Interviewer: The target is a glutathione S-transferase from Gammaproteobacteria, possibly just one domain of it. The site is a patch of loops and adjoining helices, and the binder is a nanobody.

Target sequence: MLKLHGFSSSNYYNVPKLALLEKGLPFEEVVSYTGVGPKYRPEYLQKSPLGKVPCVETPEGFISESRAIFEYIERAHPEPSLLPDTPFGVAKVQEFSQFIELYFELVARRLIPNLLSGRQADPAVLKEVESGLTKAAAALPTLSSFETFAYGDQFTLADIAAILNLPVVRDVGNRFFNKDPLAAVPGLSDYCARMEERPHVKTIRADAAADRPGFMAHLKELYGI

Starting nanobody: EVQLVESGGGVVQPGGSLRLSCAASGFTLSLHKMYWYRQAAGIERELIASITYSGIIWYVDSVKGRFTISRDNSENTMYLQMNSLRAEDTGLYYCATSIENGIRYVRVWGQGTLVTVSS

Folding the sequences together gives this model.
Amino acid sequence: MLKLHGFSSSNYYNVPKLALLEKGLPFEEVVSYTGVGPKYRPEYLQKSPLGKVPCVETPEGFISESRAIFEYIERAHPEPSLLPDTPFGVAKVQEFSQFIELYFELVARRLIPNLLSGRQADPAVLKEVESGLTKAAAALPTLSSFETFAYGDQFTLADIAAILNLPVVRDVGNRFFNKDPLAAVPGLSDYCARMEERPHVKTIRADAAADRPGFMAHLKELYGI
Amino acid sequence: EVQLVESGGGVVQPGGSLRLSCAASGFTLSLHKMYWYRQAAGIERELIASITYSGIIWYVDSVKGRFTISRDNSENTMYLQMNSLRAEDTGLYYCATSIENGIRYVRVWGQGTLVTVSS
């Protein structure tokens, strides 16, 4: 049985978690708030080199990085598949997923410490994040119409990436720029509403809500607030 | 025109073997994830085996160890070797894949080949 290390409030943790749920696979959740804030546990670094979550424990050892963990899960349990049937389709799903991670989530993440701590953000960082999110939002329609799923008529890794990372982008936009940077993306609002009706997405959201008191307690200890 | 044609079905006694074929035309089979489904009377189609373009193979538990999926790239054909057949293996067997249709995948099915396992 796989052991998934992290916490239910983490968008990165929830990537492999949602993949496991969609495949109907059993796994144990090992709650770990490492990778948040300036303090890291030394023993955890042997399992996850940068102290981040998620990390999965397998019979063969530990794997860090949400995308590497996804690849492990998909290859070990190919059905039901979370990737398209063709090399071109797989490449398009990867392209979309990496675009979300690199140009939306990673950009917004520069302000996550300020979001979590309540501390004032550097004006230069605010300007760069707002500019980057605006550019990414303008480009996103080139990758998906969001008419059914993110790519074609099949739920895939692309949907997992969108569902779990785009809310972080909205939270950052609303908190620091008083607007949803994704508001003008055609089809996205209706798409997100449809995806929230999926049973396993509902499970992800419910578990995140249940985790909030523990996560907030961790943040208070970490940031001295 | 994309087409899938199954063959090799028939009547066999419990414990027997059959080899099903799925001949593909209009696309290169080895570049697609391919599927075998079966359908017993009055039941929805059940996925029983798949093989990805990179060679990753999956079987449903009820056939694992008894059935073997394979393909022959030179013949553009996929196979299902079925051993130790049981009465519950009776049904129509279909092969399937998805192809690109502009902005969407289109599922393509064969016509099916009948397998009857009876004493």

How do the two meet?

Designer: The structures and outcomes are all computed, not measured, and each effect comes from comparing predicted interfaces. Numbering runs sequentially along each chain, not by an antibody scheme. The site is acidic. Binder K33 forms a salt bridge with target E79, binder R104 with target E147 and D153, and binder R107 with target D85. Between these charges, target P78, P84, P87 and V90 offer nonpolar surface.

Interviewer: Take binder S54->T in CDR2, where serine makes no lasting target contact. Does it improve complementarity?

Designer: Yes, predicted binding improves. Threonine also stays off the target, though binder E100 now rests against target F88. The contacts at position 54 don't explain the gain. This mutant becomes the working design.

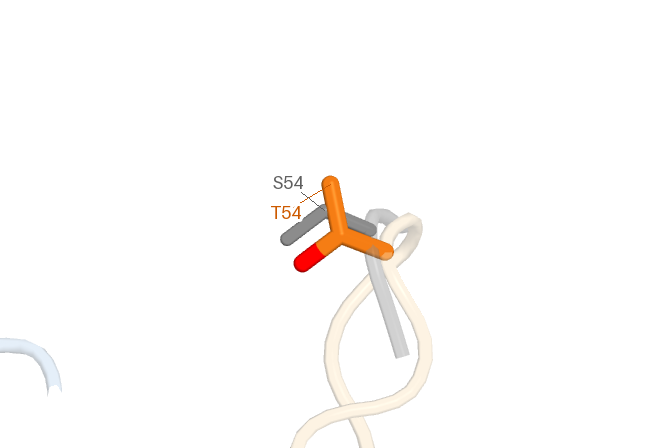
Binder S54->T, with no target residue near enough to draw; close-ups show the old side chain in gray, the new in orange and target residues in blue. The close-ups each come from a single predicted structure, whose polar contacts are dashed; only those that persist from model to model count as bonds in the text.

Interviewer: Binder Y53 in CDR2 lies against target D85, T86, P87 and V90. What would you expect from Y53->K?

Designer: Expect much weaker binding, likely. The mutant has no reliable placement on the target. A thin, charged lysine probably cannot replace a broad ring over proline and valine. Y53 stays.

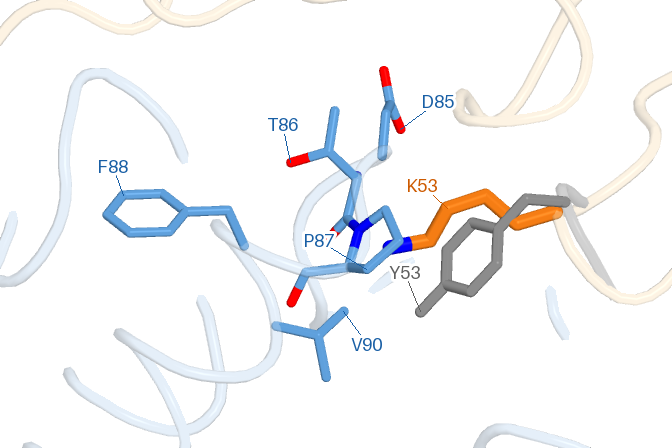
Binder Y53->K with target D85, T86, P87, F88 and V90.

Interviewer: What verdict would you give I103->N in the binder's CDR3? The isoleucine has no consistent target partner.

Designer: Favourable; predicted binding goes up. Asparagine finds no partner either, and binder K33 loses a hydrogen bond to the backbone of target P78, so the contacts offer no explanation. N103 joins the working design.

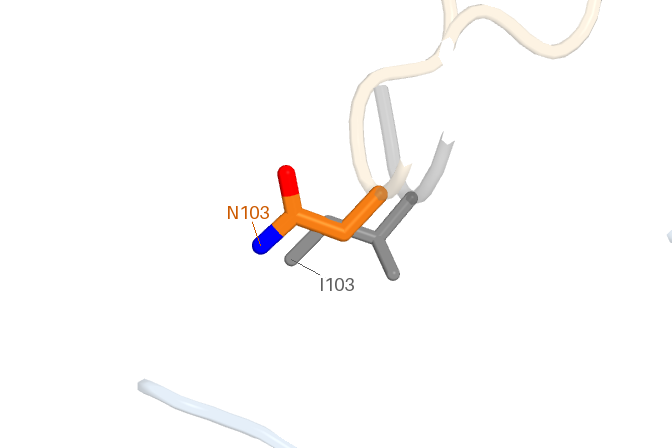
Binder I103->N, with no target residue near enough to draw.

Interviewer: Binder S98 in CDR3 sits against target D85 and makes hydrogen bonds to it, including through the backbone. Assess whether S98->E damages binding.

Designer: It does; predicted binding suffers badly, and no dependable complex emerges. The likely cause is repulsion, since a carboxylate replaces a small hydrogen-bond donor beside the target's aspartate. The working design keeps serine.

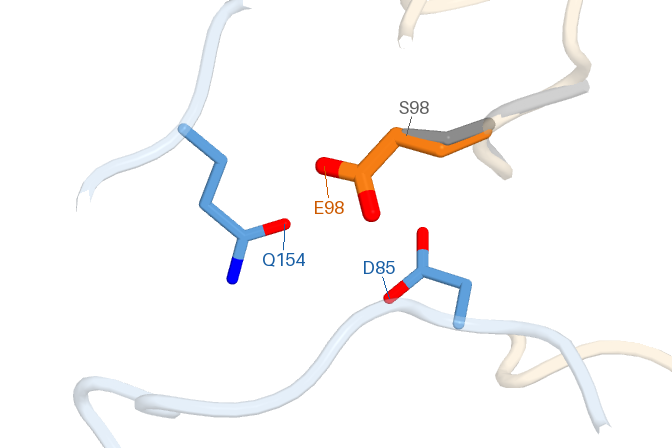
Binder S98->E with target D85 and Q154.

Interviewer: Binder K33 in CDR1 pairs with target E79 and lies against D85, bonding backbone to backbone. Binder S50 in CDR2 hydrogen-bonds to target E79, and binder T97 in CDR3 grazes target D85. Does K33->N/S50->Y/T97->N improve complementarity?

Designer: No, predicted binding worsens sharply, and the binder's position becomes uncertain. Removing the lysine's charge while adding bulk beside target E79 could be responsible, but the three substitutions can't be separated here. None is kept.

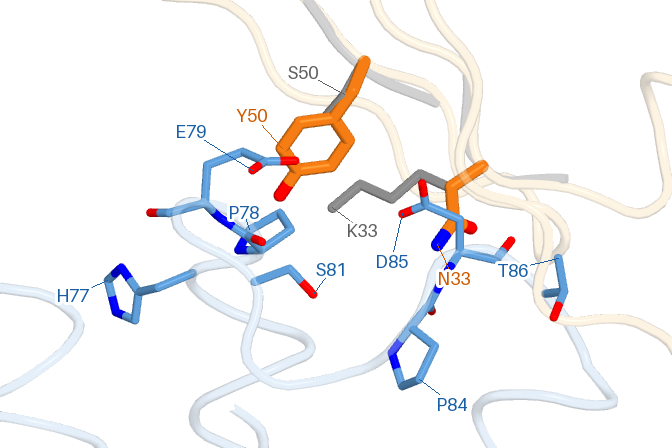
Binder K33->N/S50->Y with target residues including P78, E79 and D85.

Interviewer: Binder Y105 in CDR3 touches target P84, Y151 and Q154, and hydrogen-bonds to both the backbone and side chain of D85. What would you expect from Y105->H?

Designer: Expect stronger binding, probably. Histidine nestles against target P84, D85 and Q154, keeps the bond to the D85 backbone and adds one to Q154. Binder K33 regains its bond to target P78, and binder E100 meets target T86. The smaller polar ring may fit these loops more easily. H105 is carried forward.

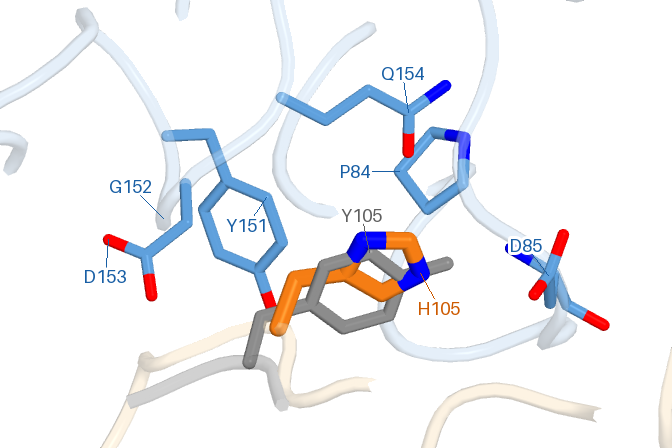
Binder Y105->H with target residues including P84, D85, Y151 and Q154.

Interviewer: What is your verdict on binder Y53->E, replacing the ring that covers target D85, T86, P87 and V90?

Designer: Unfavourable; predicted binding drops steeply, with no trustworthy arrangement of the pair. Glutamate presumably gives up the nonpolar contact while bringing negative charge near target D85. The working design is unchanged.

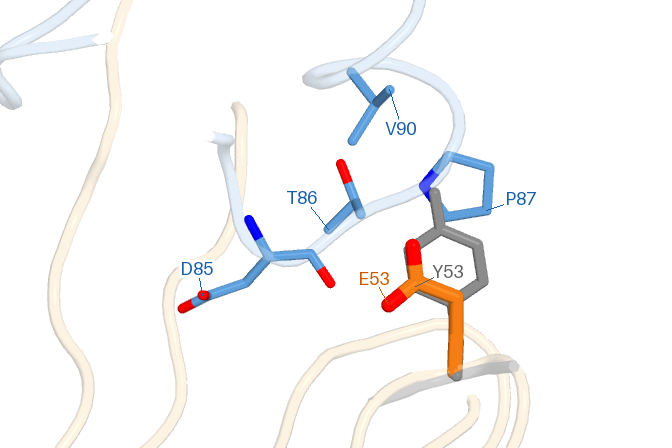
Binder Y53->E with target D85, T86, P87 and V90.

Interviewer: Assess whether binder Y53->R, on that same patch, damages binding.

Designer: It does; modelled binding suffers greatly, and again the binder cannot be placed with confidence. Arginine is large and opposite in charge to target D85, so the ring's shape and nonpolar face seem to matter more than charge. Tyrosine remains.

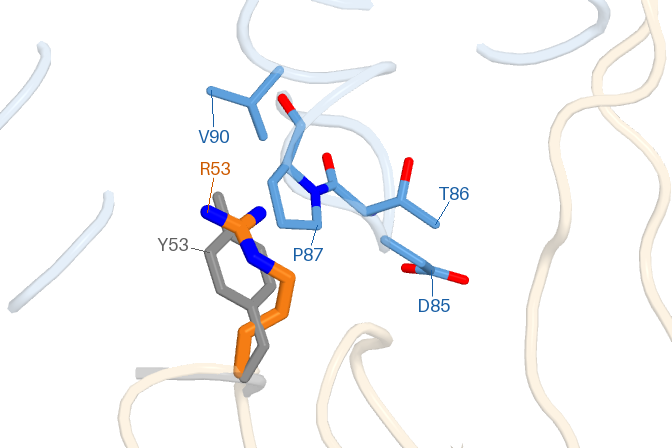
Binder Y53->R with target D85, T86, P87 and V90.

Interviewer: In CDR3, binder S98 bonds to target D85, binder H105 contacts target P84, D85 and Q154, and binder V106 has no regular contact. Does S98->R/H105->E/V106->E improve complementarity?

Designer: Yes, predicted binding improves greatly. R98 forms a salt bridge with target D85. E105 fits against target P84, D85 and Y151, and hydrogen-bonds to the backbones of D85 and T86 and to the T86 side chain. E106 stays off the target. Meanwhile binder R107 loses its bridge to target D85, and binder K33 and E100 lose their bonds to target P78 and Y151, respectively.

Backbone amides and a threonine hydroxyl are good partners for a carboxylate, which may offset the like charge of target D85 nearby. This mutant alone can't assign the credit, and all three substitutions enter the working design.

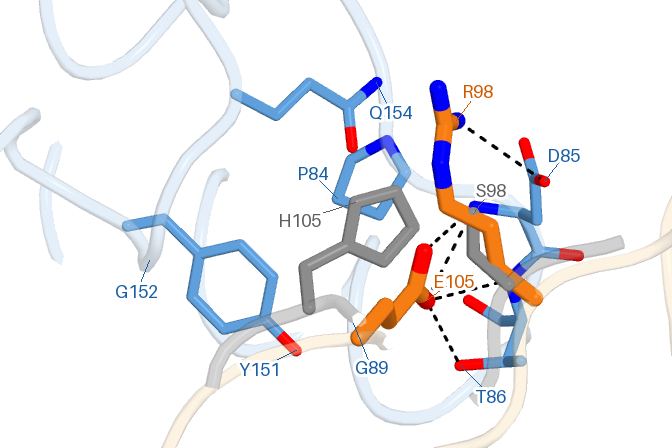
Binder S98->R/H105->E with target residues including P84, D85, T86 and Y151.

Interviewer: Binder R98 now lies against target D85 in a salt bridge. What would you expect from the reversal, R98->S?

Designer: Expect roughly unchanged binding. Serine recovers its hydrogen bonds to target D85, and binder R107 resumes its bridge there, which probably compensates. Binder E105 trades its packing against target Y151 for T86. This suggests that the preceding gain owes more to the two glutamates, singly or together, than to arginine. The working design retains R98.

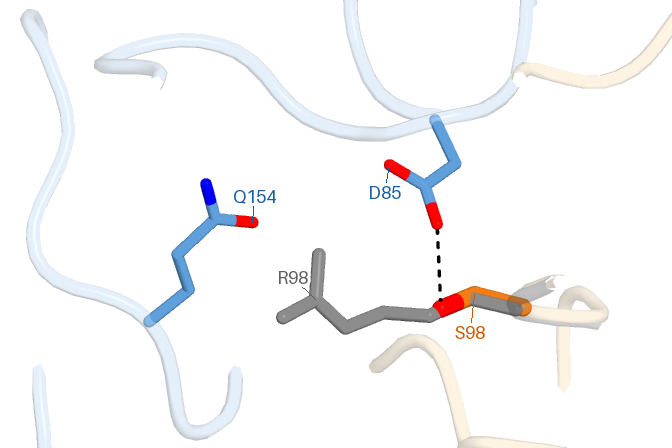
Binder R98->S with target D85 and Q154.

Interviewer: Binder E105 bonds to target D85 and T86 while touching P84 and Y151. What verdict would you give E105->N?

Designer: Unfavourable; predicted binding falls a long way. Asparagine still touches target Y151 but bonds instead to Q154 and the D153 backbone. Binder R98 gains a backbone bond to target D85 and binder E100 engages target Y151, but binder Y53 loses target V90 and binder I56 loses target P78. The shorter side chain apparently fails to hold the D85 and T86 backbone, and removing the like charge doesn't make up for that. E105 stays.

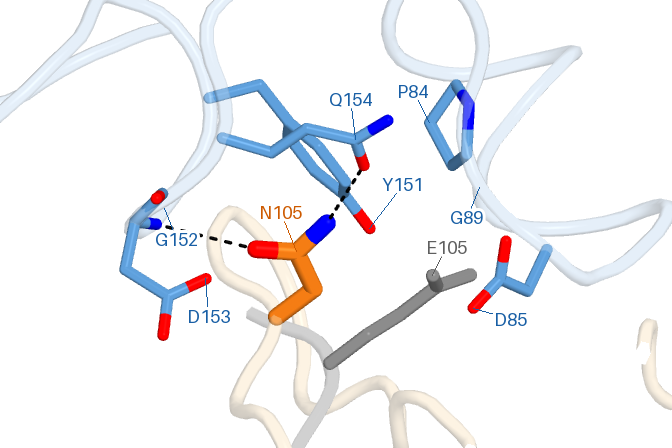
Binder E105->N with target residues including D85, Y151, D153 and Q154.

Interviewer: Binder E105->D keeps the charge of the group bonded to target D85 and T86. Assess whether it damages binding.

Designer: It does; predicted binding suffers. Aspartate loses those bonds and sits against target D153, another negative residue. Binder R98 and E100 gain bonds to target Q154 and the D85 backbone, respectively, but lose packing against D85 and F88. Aspartate is one methylene shorter, so reach probably matters. The working design keeps glutamate.

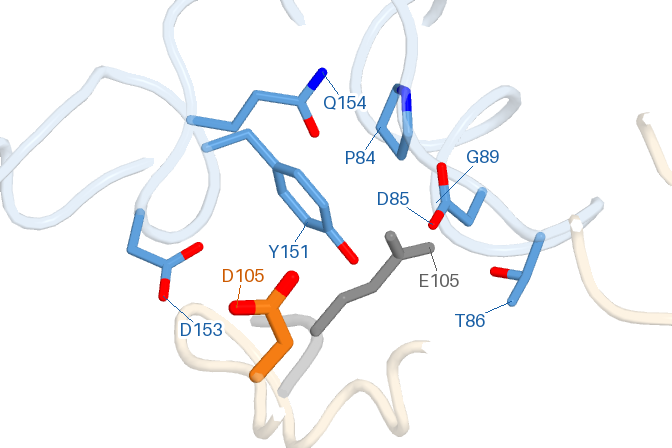
Binder E105->D with target residues including D85, T86 and D153.

Interviewer: Binder H32 in CDR1 touches target T86, binder W58 in CDR2 covers target P78 and E79, and binder E105 holds the target's D85 and T86 backbone. Does H32->Y/W58->F/E105->I improve complementarity?

Designer: No, predicted binding is far worse, with no convincing bound arrangement. Isoleucine's side chain cannot make glutamate's hydrogen bonds, which is a plausible cause, although either ring substitution could contribute. All three are dropped.

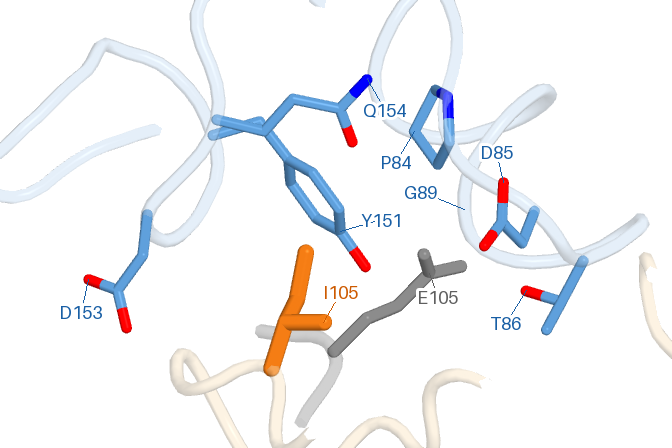
Binder E105->I with target residues including P84, D85, T86 and Y151.

Interviewer: Binder K33 has its salt bridge to target E79 and its backbone bond to D85. What would you expect from K33->Y alone?

Designer: Expect far weaker binding, likely. The binder's placement is unresolved. Tyrosine cannot supply the positive charge, and its bulk may also disturb the close approach of the two backbones. Lysine stays.

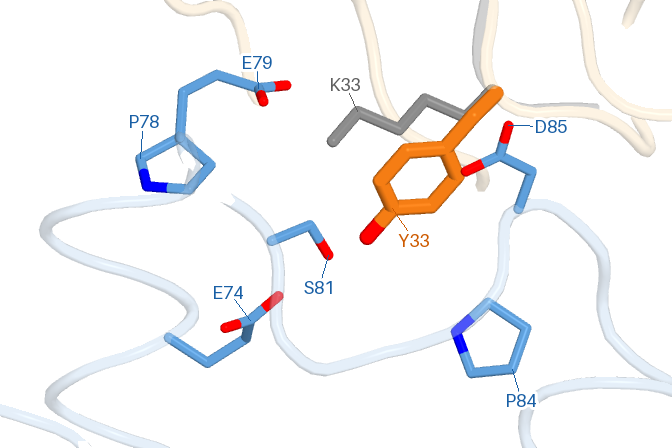
Binder K33->Y with target residues including P78, E79, S81 and D85.

Interviewer: What verdict would you give binder Y53->H, which swaps the ring over target D85, T86, P87 and V90 for another aromatic one?

Designer: Unfavourable; computed binding goes down sharply. Histidine only brushes target D85 and P87. It is probably too small and polar to cover the patch out to V90, so Y53 is retained.

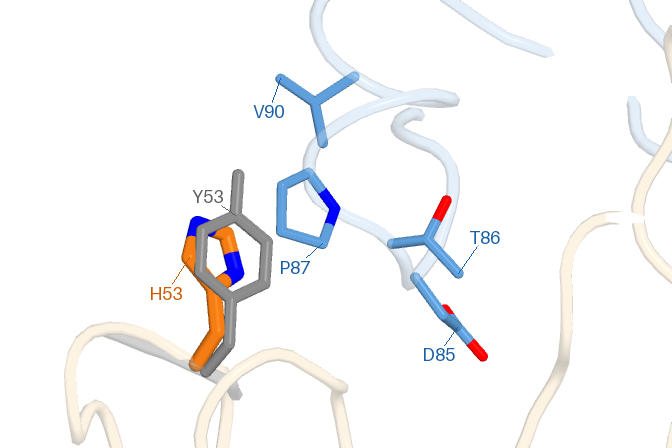
Binder Y53->H with target D85, T86, P87 and V90.

Interviewer: Binder E100 in CDR3 leans on target T86 and F88 and hydrogen-bonds to T86. Assess whether E100->L damages binding.

Designer: It doesn't; predicted binding is stable. Leucine touches the same residues without the hydrogen bond. Either that bond adds little or the nonpolar contact makes up for it. With no clear gain, E100 stays.

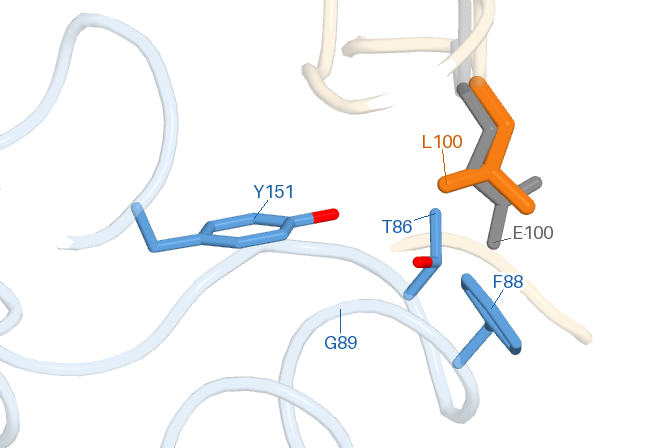
Binder E100->L with target T86, F88, G89 and Y151.

Interviewer: Which design ranks best overall?

Designer: The one carrying S54->T/S98->R/I103->N/Y105->E/V106->E. It is predicted to bind far better than the start, and its interface is modelled with confidence.

Final nanobody: EVQLVESGGGVVQPGGSLRLSCAASGFTLSLHKMYWYRQAAGIERELIASITYTGIIWYVDSVKGRFTISRDNSENTMYLQMNSLRAEDTGLYYCATRIENGNREERVWGQGTLVTVSS

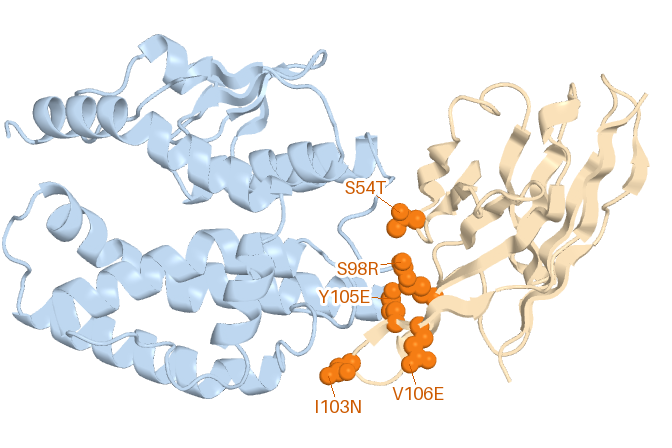
The whole final complex, with the target in pale blue, the binder in pale orange and side chains that differ from the start as orange spheres.

Interviewer: What does this target want from a binder?

Designer: The predictions favour a close hold on the target stretch from P78 to V90. At binder position 53 they favour tyrosine spread over the nonpolar patch, and at 33 a lysine paired with target E79. At 105 they favour glutamate, apparently because it reaches the backbone of target D85 and T86. Position 98 accepts serine or arginine, both able to bond to target D85, and 100 accepts glutamate or leucine. T54 and N103 help for reasons the contacts don't reveal.

Binder H32, Y35, L47, S50, I56 and W58 line the same stretch, and binder R104 pairs with target E147 and D153, though no mutant isolates their contributions.

The predictions argue against charged residues or histidine at 53, tyrosine at 33, glutamate at 98, and the shorter aspartate or asparagine at 105. On this acidic site, they favour a negative side chain where it can reach hydrogen-bond donors, and disfavour one that mainly faces another carboxylate.